# An antibody Fv against a GIY-YIG nuclease family protein

The target was a GIY-YIG nuclease family protein.

Target sequence: MGYVYLILEGNIHGEELYKIGITKNDPQLRVKQLQTGNPNQVSLLHAYESKNYKKVEQWMHRKHAQSKTLAKNEWFNLTDEQVFSFIEDCKEADKTISFLLETNPFFN

Starting Fv, numbered sequentially along each chain: VH: QVQLVQSGAEVKKPGSSVKVSCKASGYNFTRYYIHWVRQAPGQGLEWMGVIKPSTGGTDYNQRFKGRVTITADESTSTAYMELSSLRSEDTAVYYCARGAPVTKVLYYWGQGTLVTVSS VL: DIVMTQTPLSLSVTPGQPASISCRSSRSLLFLTAFDLLHWYLQKPGQSPQLLIYKASNRSIGVPDRFSGSGSGTDFTLKISRVEAEDVGVYYCSQSLEYPLTFGQGTKLEIK

Predicted starting complex, target first:
Amino acid sequence: MGYVYLILEGNIHGEELYKIGITKNDPQLRVKQLQTGNPNQVSLLHAYESKNYKKVEQWMHRKHAQSKTLAKNEWFNLTDEQVFSFIEDCKEADKTISFLLETNPFFN
Amino acid sequence: QVQLVQSGAEVKKPGSSVKVSCKASGYNFTRYYIHWVRQAPGQGLEWMGVIKPSTGGTDYNQRFKGRVTITADESTSTAYMELSSLRSEDTAVYYCARGAPVTKVLYYWGQGTLVTVSS
Amino acid sequence: DIVMTQTPLSLSVTPGQPASISCRSSRSLLFLTAFDLLHWYLQKPGQSPQLLIYKASNRSIGVPDRFSGSGSGTDFTLKISRVEAEDVGVYYCSQSLEYPLTFGQGTKLEIK
Repeated sequence: MGYVYLILEGNIHGEELYKIGITKNDPQLRVKQLQTGNPNQVSLLHAYESKNYKKVEQWMHRKHAQSKTLAKNEWFNLTDEQVFSFIEDCKEADKTISFLLETNPFFN
Repeated sequence: QVQLVQSGAEVKKPGSSVKVSCKASGYNFTRYYIHWVRQAPGQGLEWMGVIKPSTGGTDYNQRFKGRVTITADESTSTAYMELSSLRSEDTAVYYCARGAPVTKVLYYWGQGTLVTVSS
Repeated sequence: DIVMTQTPLSLSVTPGQPASISCRSSRSLLFLTAFDLLHWYLQKPGQSPQLLIYKASNRSIGVPDRFSGSGSGTDFTLKISRVEAEDVGVYYCSQSLEYPLTFGQGTKLEIK
């Protein structure tokens, strides 16, 4: 069991970047780690718990691949719609992943 | 440098329409939203609406009852606000502002456009 | 609509003295349990509004550290530790939690 989380970093120029990551621990501990040495405010927006959290994260990274920044791995320029739908998108991915793991011998 | 440059001042008669432009530069025009805020003489700030330039999606303050139309042209990086059926109460400075997509913070403002409605 | 109420509406301050402006919203401005979507703008005489403080307590670019924002939920405060002549203007609080965006009535700051 672990979490897929969504973290916001906002800067003084109005740029909003979103990190999609994973942790086995409390996601708020991950926020504290990311905040260290970072002058920009870092905030946890969403956390989704799943036994398939690694695959769910990979799915979410592929879903948002065109929004990925080149300078920071795992950071994205998400729209407000994508931020608000994050948990539902994780649930949909998780259902699909669970189905494929049970029914497709080539899915891994 | 992020910059929002608005069209010049206008004098209008009651019942007519005005269309104010806001040309954006110094950033990716489709990544951020353009809001319109007005200020009548000696008064506070009143939000009129917003456009998402990437989709053309808009949201309007219901106080204007469909008199406001906001559009954007990606090819020129320009947003427009049209206010119809003008009244003397519409005399104001009209601002465009760039808003962050999720937090909607208005980080950058245009210089303002004075619209005077008088007979 | 979320109603934003500022007090005082006018403030006359001797240079070097502190100033404090209160802003109350009709509903909590907390966004996704993460932060408050309350912002402060300053409109200097003859100028466009400029962002001063965003998300309750973050100073915008070029804003000196004598400006600070605090508060949460429905109650927020802007403080100036030592007022200078360049601080004159009208201060607006604003919420961006939902459309329509709304502003407080404004607080006019003047120098005695």

Nothing here was measured: the structures were computed, and every statement about binding was inferred from them.

## Around the target's His13 loop

We began with heavy-chain Y107I and Y108L, which together were predicted to weaken binding. In CDR-H3, Tyr107 had lain against the target's Ile12, His13 and Gly14, while isoleucine only grazed them. Position 108 lost its faint touch on His13, and heavy-chain Tyr32 gained packing on the target's Glu15. Perhaps flat rings covered this stretch better than branched side chains, though the step could not separate the two edits.

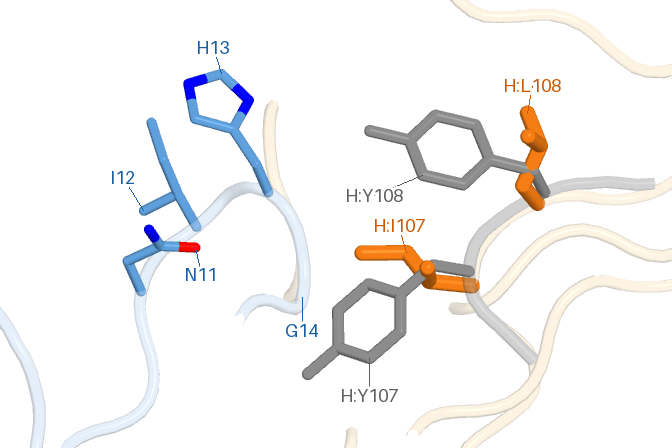
Heavy-chain Y107I and Y108L beside target residues Asn11 to Gly14, with old side chains gray, new ones orange and the target blue. Throughout, dashed lines are the polar contacts of just the one model drawn; the description keeps to bonds found in a majority of the models.

The next step paired heavy-chain R98K with light-chain F35W, and came out far behind in the prediction. Heavy-chain Arg98 had hydrogen-bonded to the backbone of the target's His13, and light-chain Phe35, in CDR-L1, had rested on the target's Leu8, Ser43 and Leu45. The variant could not be placed on the target with confidence, so there were no new contacts to read. Lysine's shorter reach or tryptophan's bulk could have been responsible.

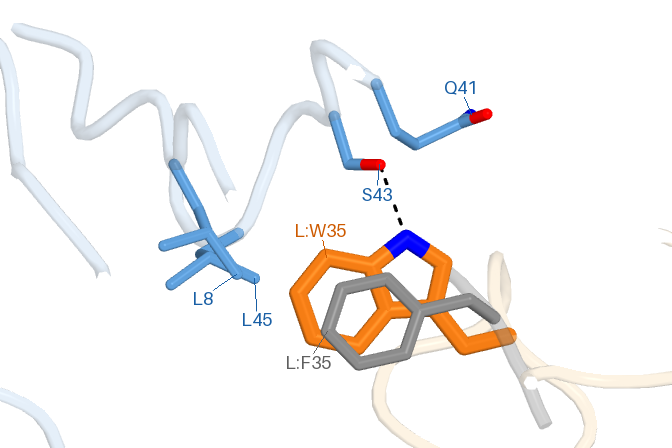
Light-chain F35W with the target's Leu8, Gln41, Ser43 and Leu45.

With heavy-chain Y107G and Y108L, the Fv was predicted to bind far worse than the working design, still our starting sequence. Glycine kept only a trace of contact with the target's Ile12, and Leu108 again found no steady partner. This step differed from the first only at 107, so the deeper fall suggested that side-chain bulk there mattered.

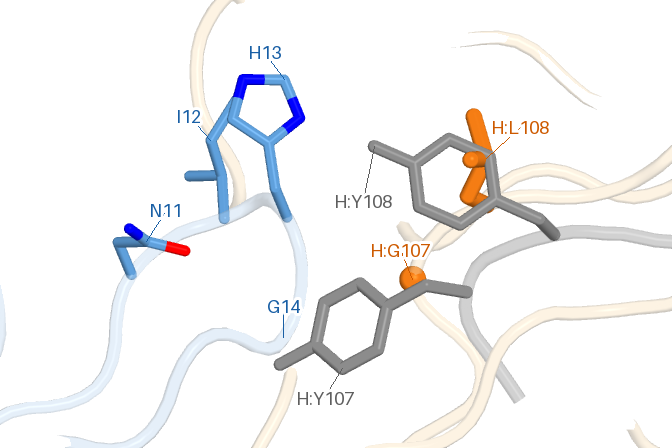
Heavy-chain Y107G and Y108L next to the target's Asn11, Ile12, His13 and Gly14.

Heavy-chain S54R and Y107H came out ahead in the prediction, and both entered the working design. His107 packed against the target's His13 and Gly14, though no longer Ile12. In CDR-H2, Ser54 had made no lasting contact, whereas arginine just reached the target's Thr79. Keeping a ring at 107 may have helped, as may a positive charge near the target's acidic Asp80 and Glu81, but neither edit was tried alone.

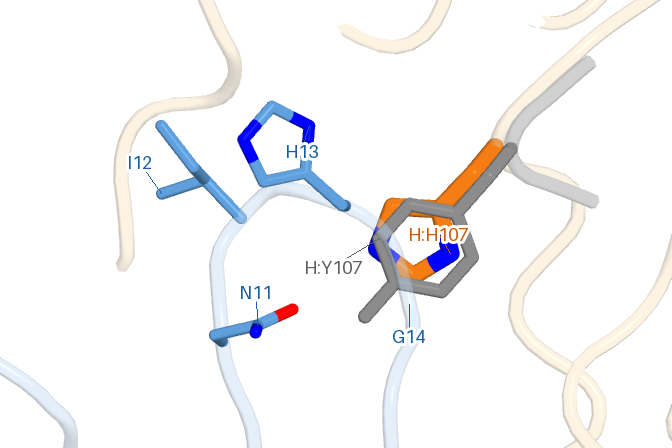
Heavy-chain Y107H and the target segment from Asn11 to Gly14.

## The heavy-chain loops and their light-chain neighbours

Then came heavy-chain Y32F and T55N, predicted to strengthen binding and so carried forward. In CDR-H1, Tyr32 had only skimmed the target's Gly14 and Glu15, but phenylalanine settled against both. Asn55 brushed the target's Glu81, where threonine had had no steady contact. Heavy-chain Ala100 also gained packing on the target's Gly14, and heavy-chain Tyr108 on His13. The pair seemed to seat the heavy chain more snugly.

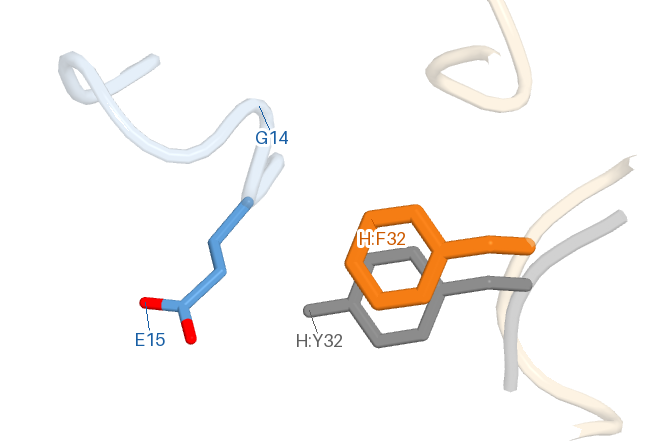
Heavy-chain Y32F alongside the target's Gly14 and Glu15.

Heavy-chain R54Y with light-chain L32I left predicted binding about level, and neither was kept. In the working design, Arg54 now formed a salt bridge with the target's Glu81. Tyrosine traded this for a hydrogen bond to Glu81 and packing on Thr79, while heavy-chain Tyr33 gained a hydrogen bond to the backbone of the target's Asp80. Light-chain Leu32 had covered the target's Leu45 and His46, and isoleucine held only Leu45. Gains and losses may have cancelled.

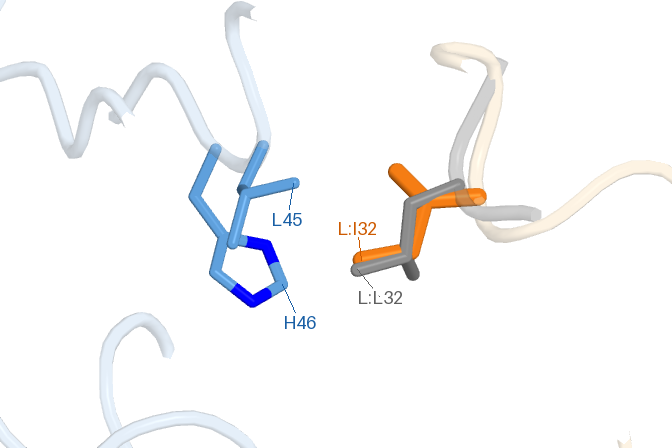
Light-chain L32I near the target's Leu45 and His46.

On its own, heavy-chain R98M was predicted to bind worse. Methionine is long, but it cannot donate a hydrogen bond, and it merely grazed the target's His13, whose backbone arginine had held. Heavy-chain Ala100 also lost its packing on the target's Gly14, as did light-chain Tyr54 on Ile12. The arginine therefore appeared to steady the contacts around it too.

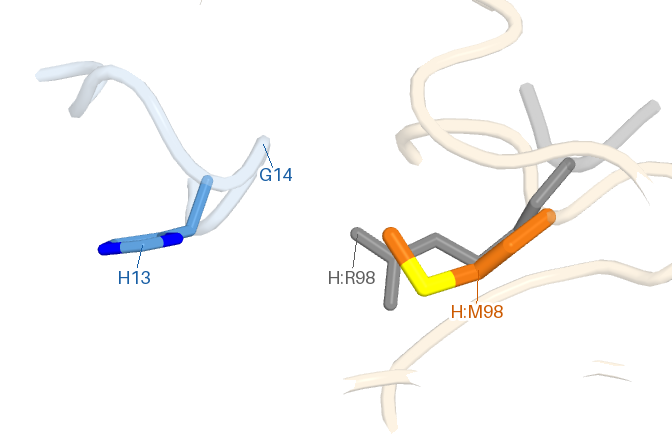
Heavy-chain R98M facing the target's His13 and Gly14.

## The target's Glu16 strand and the surfaces beside it

Heavy-chain T103Y and light-chain K55S fell far behind in the prediction. Thr103, in CDR-H3, had bonded to the target's Glu16 through both backbone and side chain. Tyrosine kept only the backbone bond and leaned onto the target's Leu8 and Gly10. In CDR-L2, serine lost the hydrogen bond that Lys55 had made to the target's Gln41. The new packing, even with an added bond from heavy-chain Tyr33 to the target's Asp80 backbone, apparently could not repay those polar losses.

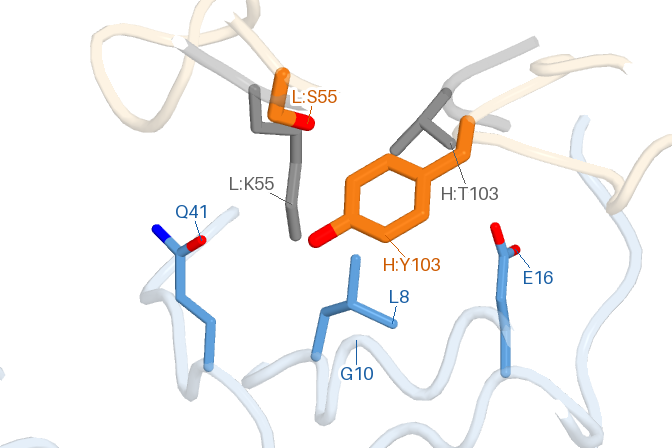
Heavy-chain T103Y and light-chain K55S with the target's Leu8, Gly10, Glu16 and Gln41.

Light-chain R59E made no real difference in the prediction and was not adopted. Arginine and glutamate alike only brushed the target's Ile12. This CDR-L2 position sat at the rim, which probably explained why even a charge reversal was tolerated.

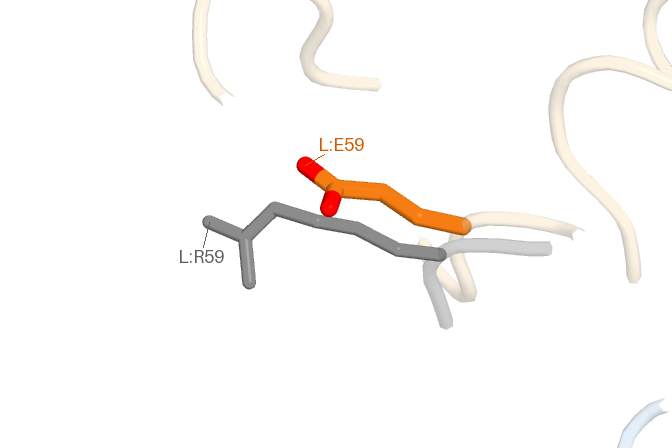
Light-chain R59E, with no target residue near enough to be drawn.

The step combining heavy-chain P101W and light-chain L32F was predicted to weaken binding. Pro101 had lightly touched the target's Gly14, Glu16 and Asp80, and tryptophan lay on Leu78 and Thr79 instead. Light-chain Phe32 kept leucine's contacts with the target's Leu45 and His46 and added Val83 and Phe84. However, heavy-chain Ala100 came off the target's Gly14. The extra packing did not explain the result, though losing proline's rigidity may have unsettled CDR-H3.

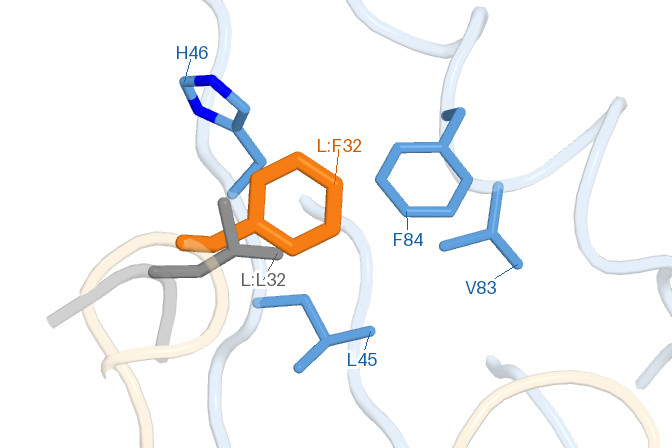
Light-chain L32F among the target's Leu45, His46, Val83 and Phe84.

Heavy-chain R98N with light-chain Y54V also came out behind in the prediction. Asparagine can donate hydrogen bonds, but it was presumably too short to reach the target's His13 backbone as arginine had. Valine gave up the packing of the framework residue Tyr54 on the target's Ile12. Neither new residue made steady contact, and heavy-chain Ala100 again left the target's Gly14.

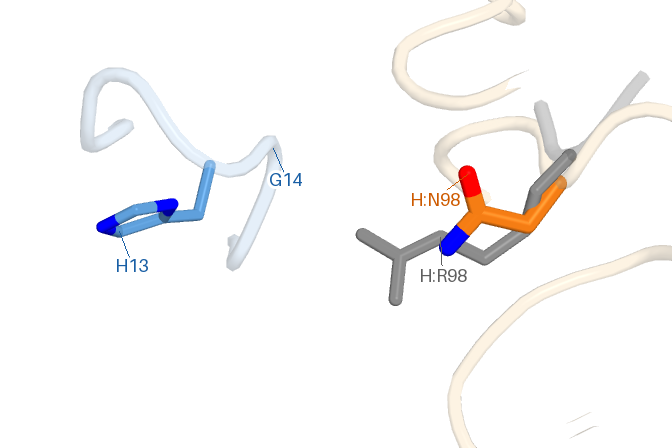
Heavy-chain R98N with the target's His13 and Gly14.

For heavy-chain R31E and A100V, predicted binding was far weaker. Arg31 had packed on the target's Asn77, and glutamate hydrogen-bonded to it instead. Valine extended alanine's contact with the target's Gly14 to Glu16. Yet heavy-chain Val102 and Thr103 both lost their backbone bonds to Glu16, and heavy-chain Tyr108 lost its packing on the target's His13. Valine may have wedged CDR-H3 away from the strand, although adding a negative charge against an acidic surface could also have contributed.

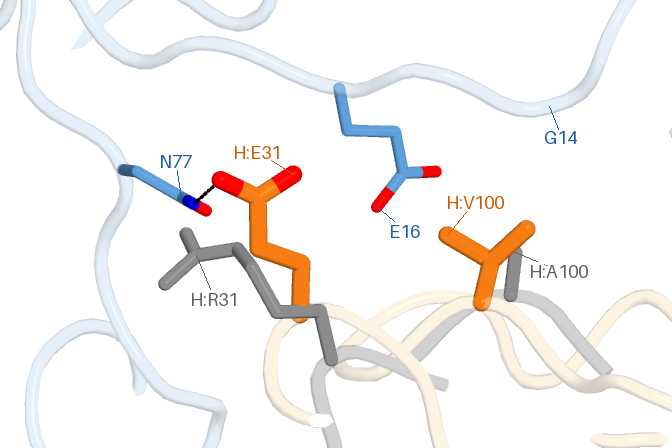
Heavy-chain A100V and R31E with the target's Gly14, Glu16 and Asn77.

## The target's Leu45 strand and Asp80 helix

Light-chain A34F and Y54D were predicted to bind far worse. Ala34, in CDR-L1, had skimmed the target's Ser43, Leu44 and Leu45, and phenylalanine pressed onto both leucines. Light-chain Asn58 gained packing on the target's Gln41, but light-chain Phe35 lost Leu8 and heavy-chain Ala100 lost Gly14. Aspartate, meanwhile, abandoned Tyr54's contact with the target's Ile12. The new ring may have displaced its neighbour, and a charged side chain was probably a poor partner for isoleucine.

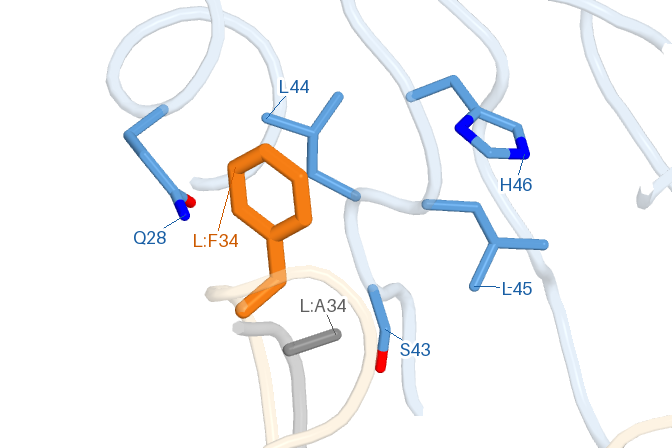
Light-chain A34F with the target's Gln28 and Ser43 to His46.

Heavy-chain V102F and Y108K were predicted to weaken binding greatly. Val102 had fitted against the target's Asp80 and Val83. Phenylalanine kept the backbone bond to Glu16 and the contact with Val83, but exchanged Asp80 for Leu45 and Phe84, and light-chain Leu32 lost the target's His46. Lysine surrendered both the packing and the hydrogen bond that Tyr108 by now made with the target's His13. Crowding at 102, the missing ring at 108, or both could have accounted for the drop.

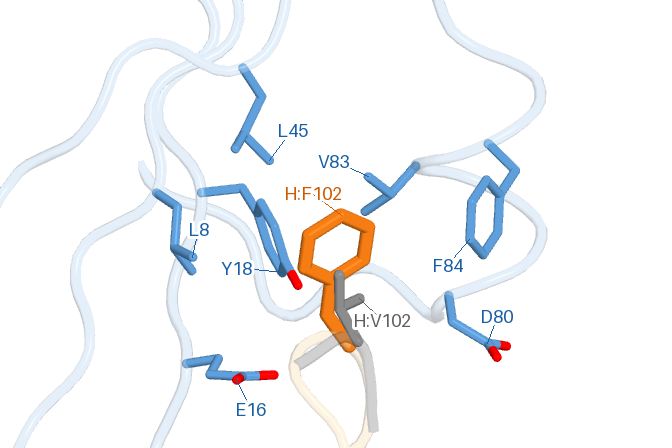
Heavy-chain V102F amid the target's Leu8, Glu16, Tyr18, Leu45, Asp80, Val83 and Phe84.

Heavy-chain Y33F, made alone, came out ahead in the prediction and joined the working design. Tyr33, in CDR-H1, had both packed on and hydrogen-bonded to the target's Asp80, and phenylalanine kept just the packing. The contacts did not explain the gain. Possibly the hydroxyl had cost more to pull out of water than its bond returned.

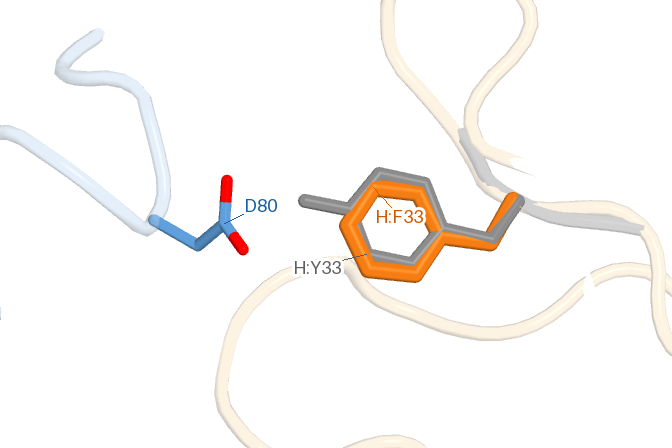
Heavy-chain Y33F against the target's Asp80.

## What the target wanted from a binder

The best design carried heavy-chain Y32F, Y33F, S54R, T55N and Y107H, with the light chain unchanged. It had a confidently modelled interface and was predicted to bind far better than the start.

Its sequence was: VH: QVQLVQSGAEVKKPGSSVKVSCKASGYNFTRFFIHWVRQAPGQGLEWMGVIKPRNGGTDYNQRFKGRVTITADESTSTAYMELSSLRSEDTAVYYCARGAPVTKVLHYWGQGTLVTVSS VL: DIVMTQTPLSLSVTPGQPASISCRSSRSLLFLTAFDLLHWYLQKPGQSPQLLIYKASNRSIGVPDRFSGSGSGTDFTLKISRVEAEDVGVYYCSQSLEYPLTFGQGTKLEIK

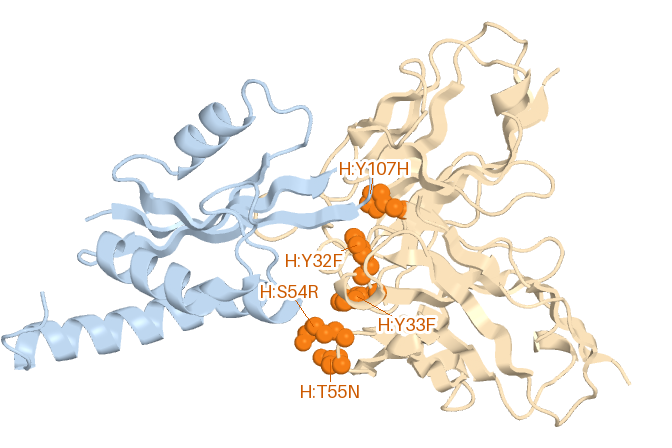
The whole final complex, with the target pale blue, the binder pale orange and side chains that differ from the start as orange spheres.

Along the target's Ile12 to Glu16 stretch, the predictions favored heavy-chain Arg98 reaching the His13 backbone, with rings at heavy-chain 32, 107 and 108 and light-chain 54. They also favored a compact CDR-H3, in which Ala100 lay against the strand and Val102 and Thr103 hydrogen-bonded to the target's Glu16.

At the target's acidic helix, the favored arrangement was heavy-chain Phe33 on Asp80 and heavy-chain Lys52 salt-bridged to Asp80 and Glu81, although Lys52 was never varied. The light chain supplied hydrophobic cover, with Phe31 on the target's Phe84, Leu32 on His46, Phe35 on Leu8, Ser43 and Leu45, and Ile61 on Ile12 and His13. Light-chain Lys55 and Asn58 hydrogen-bonded to the target's Gln41.

The predictions went against replacing heavy-chain Arg98, removing the rings beside the target's Ile12 and His13, and enlarging heavy-chain 100 to 103 or light-chain 34 and 35. Most of those warnings came from paired edits, so they applied more firmly to regions than to single residues. Across them, new packing did not pay when established contacts were lost along with it.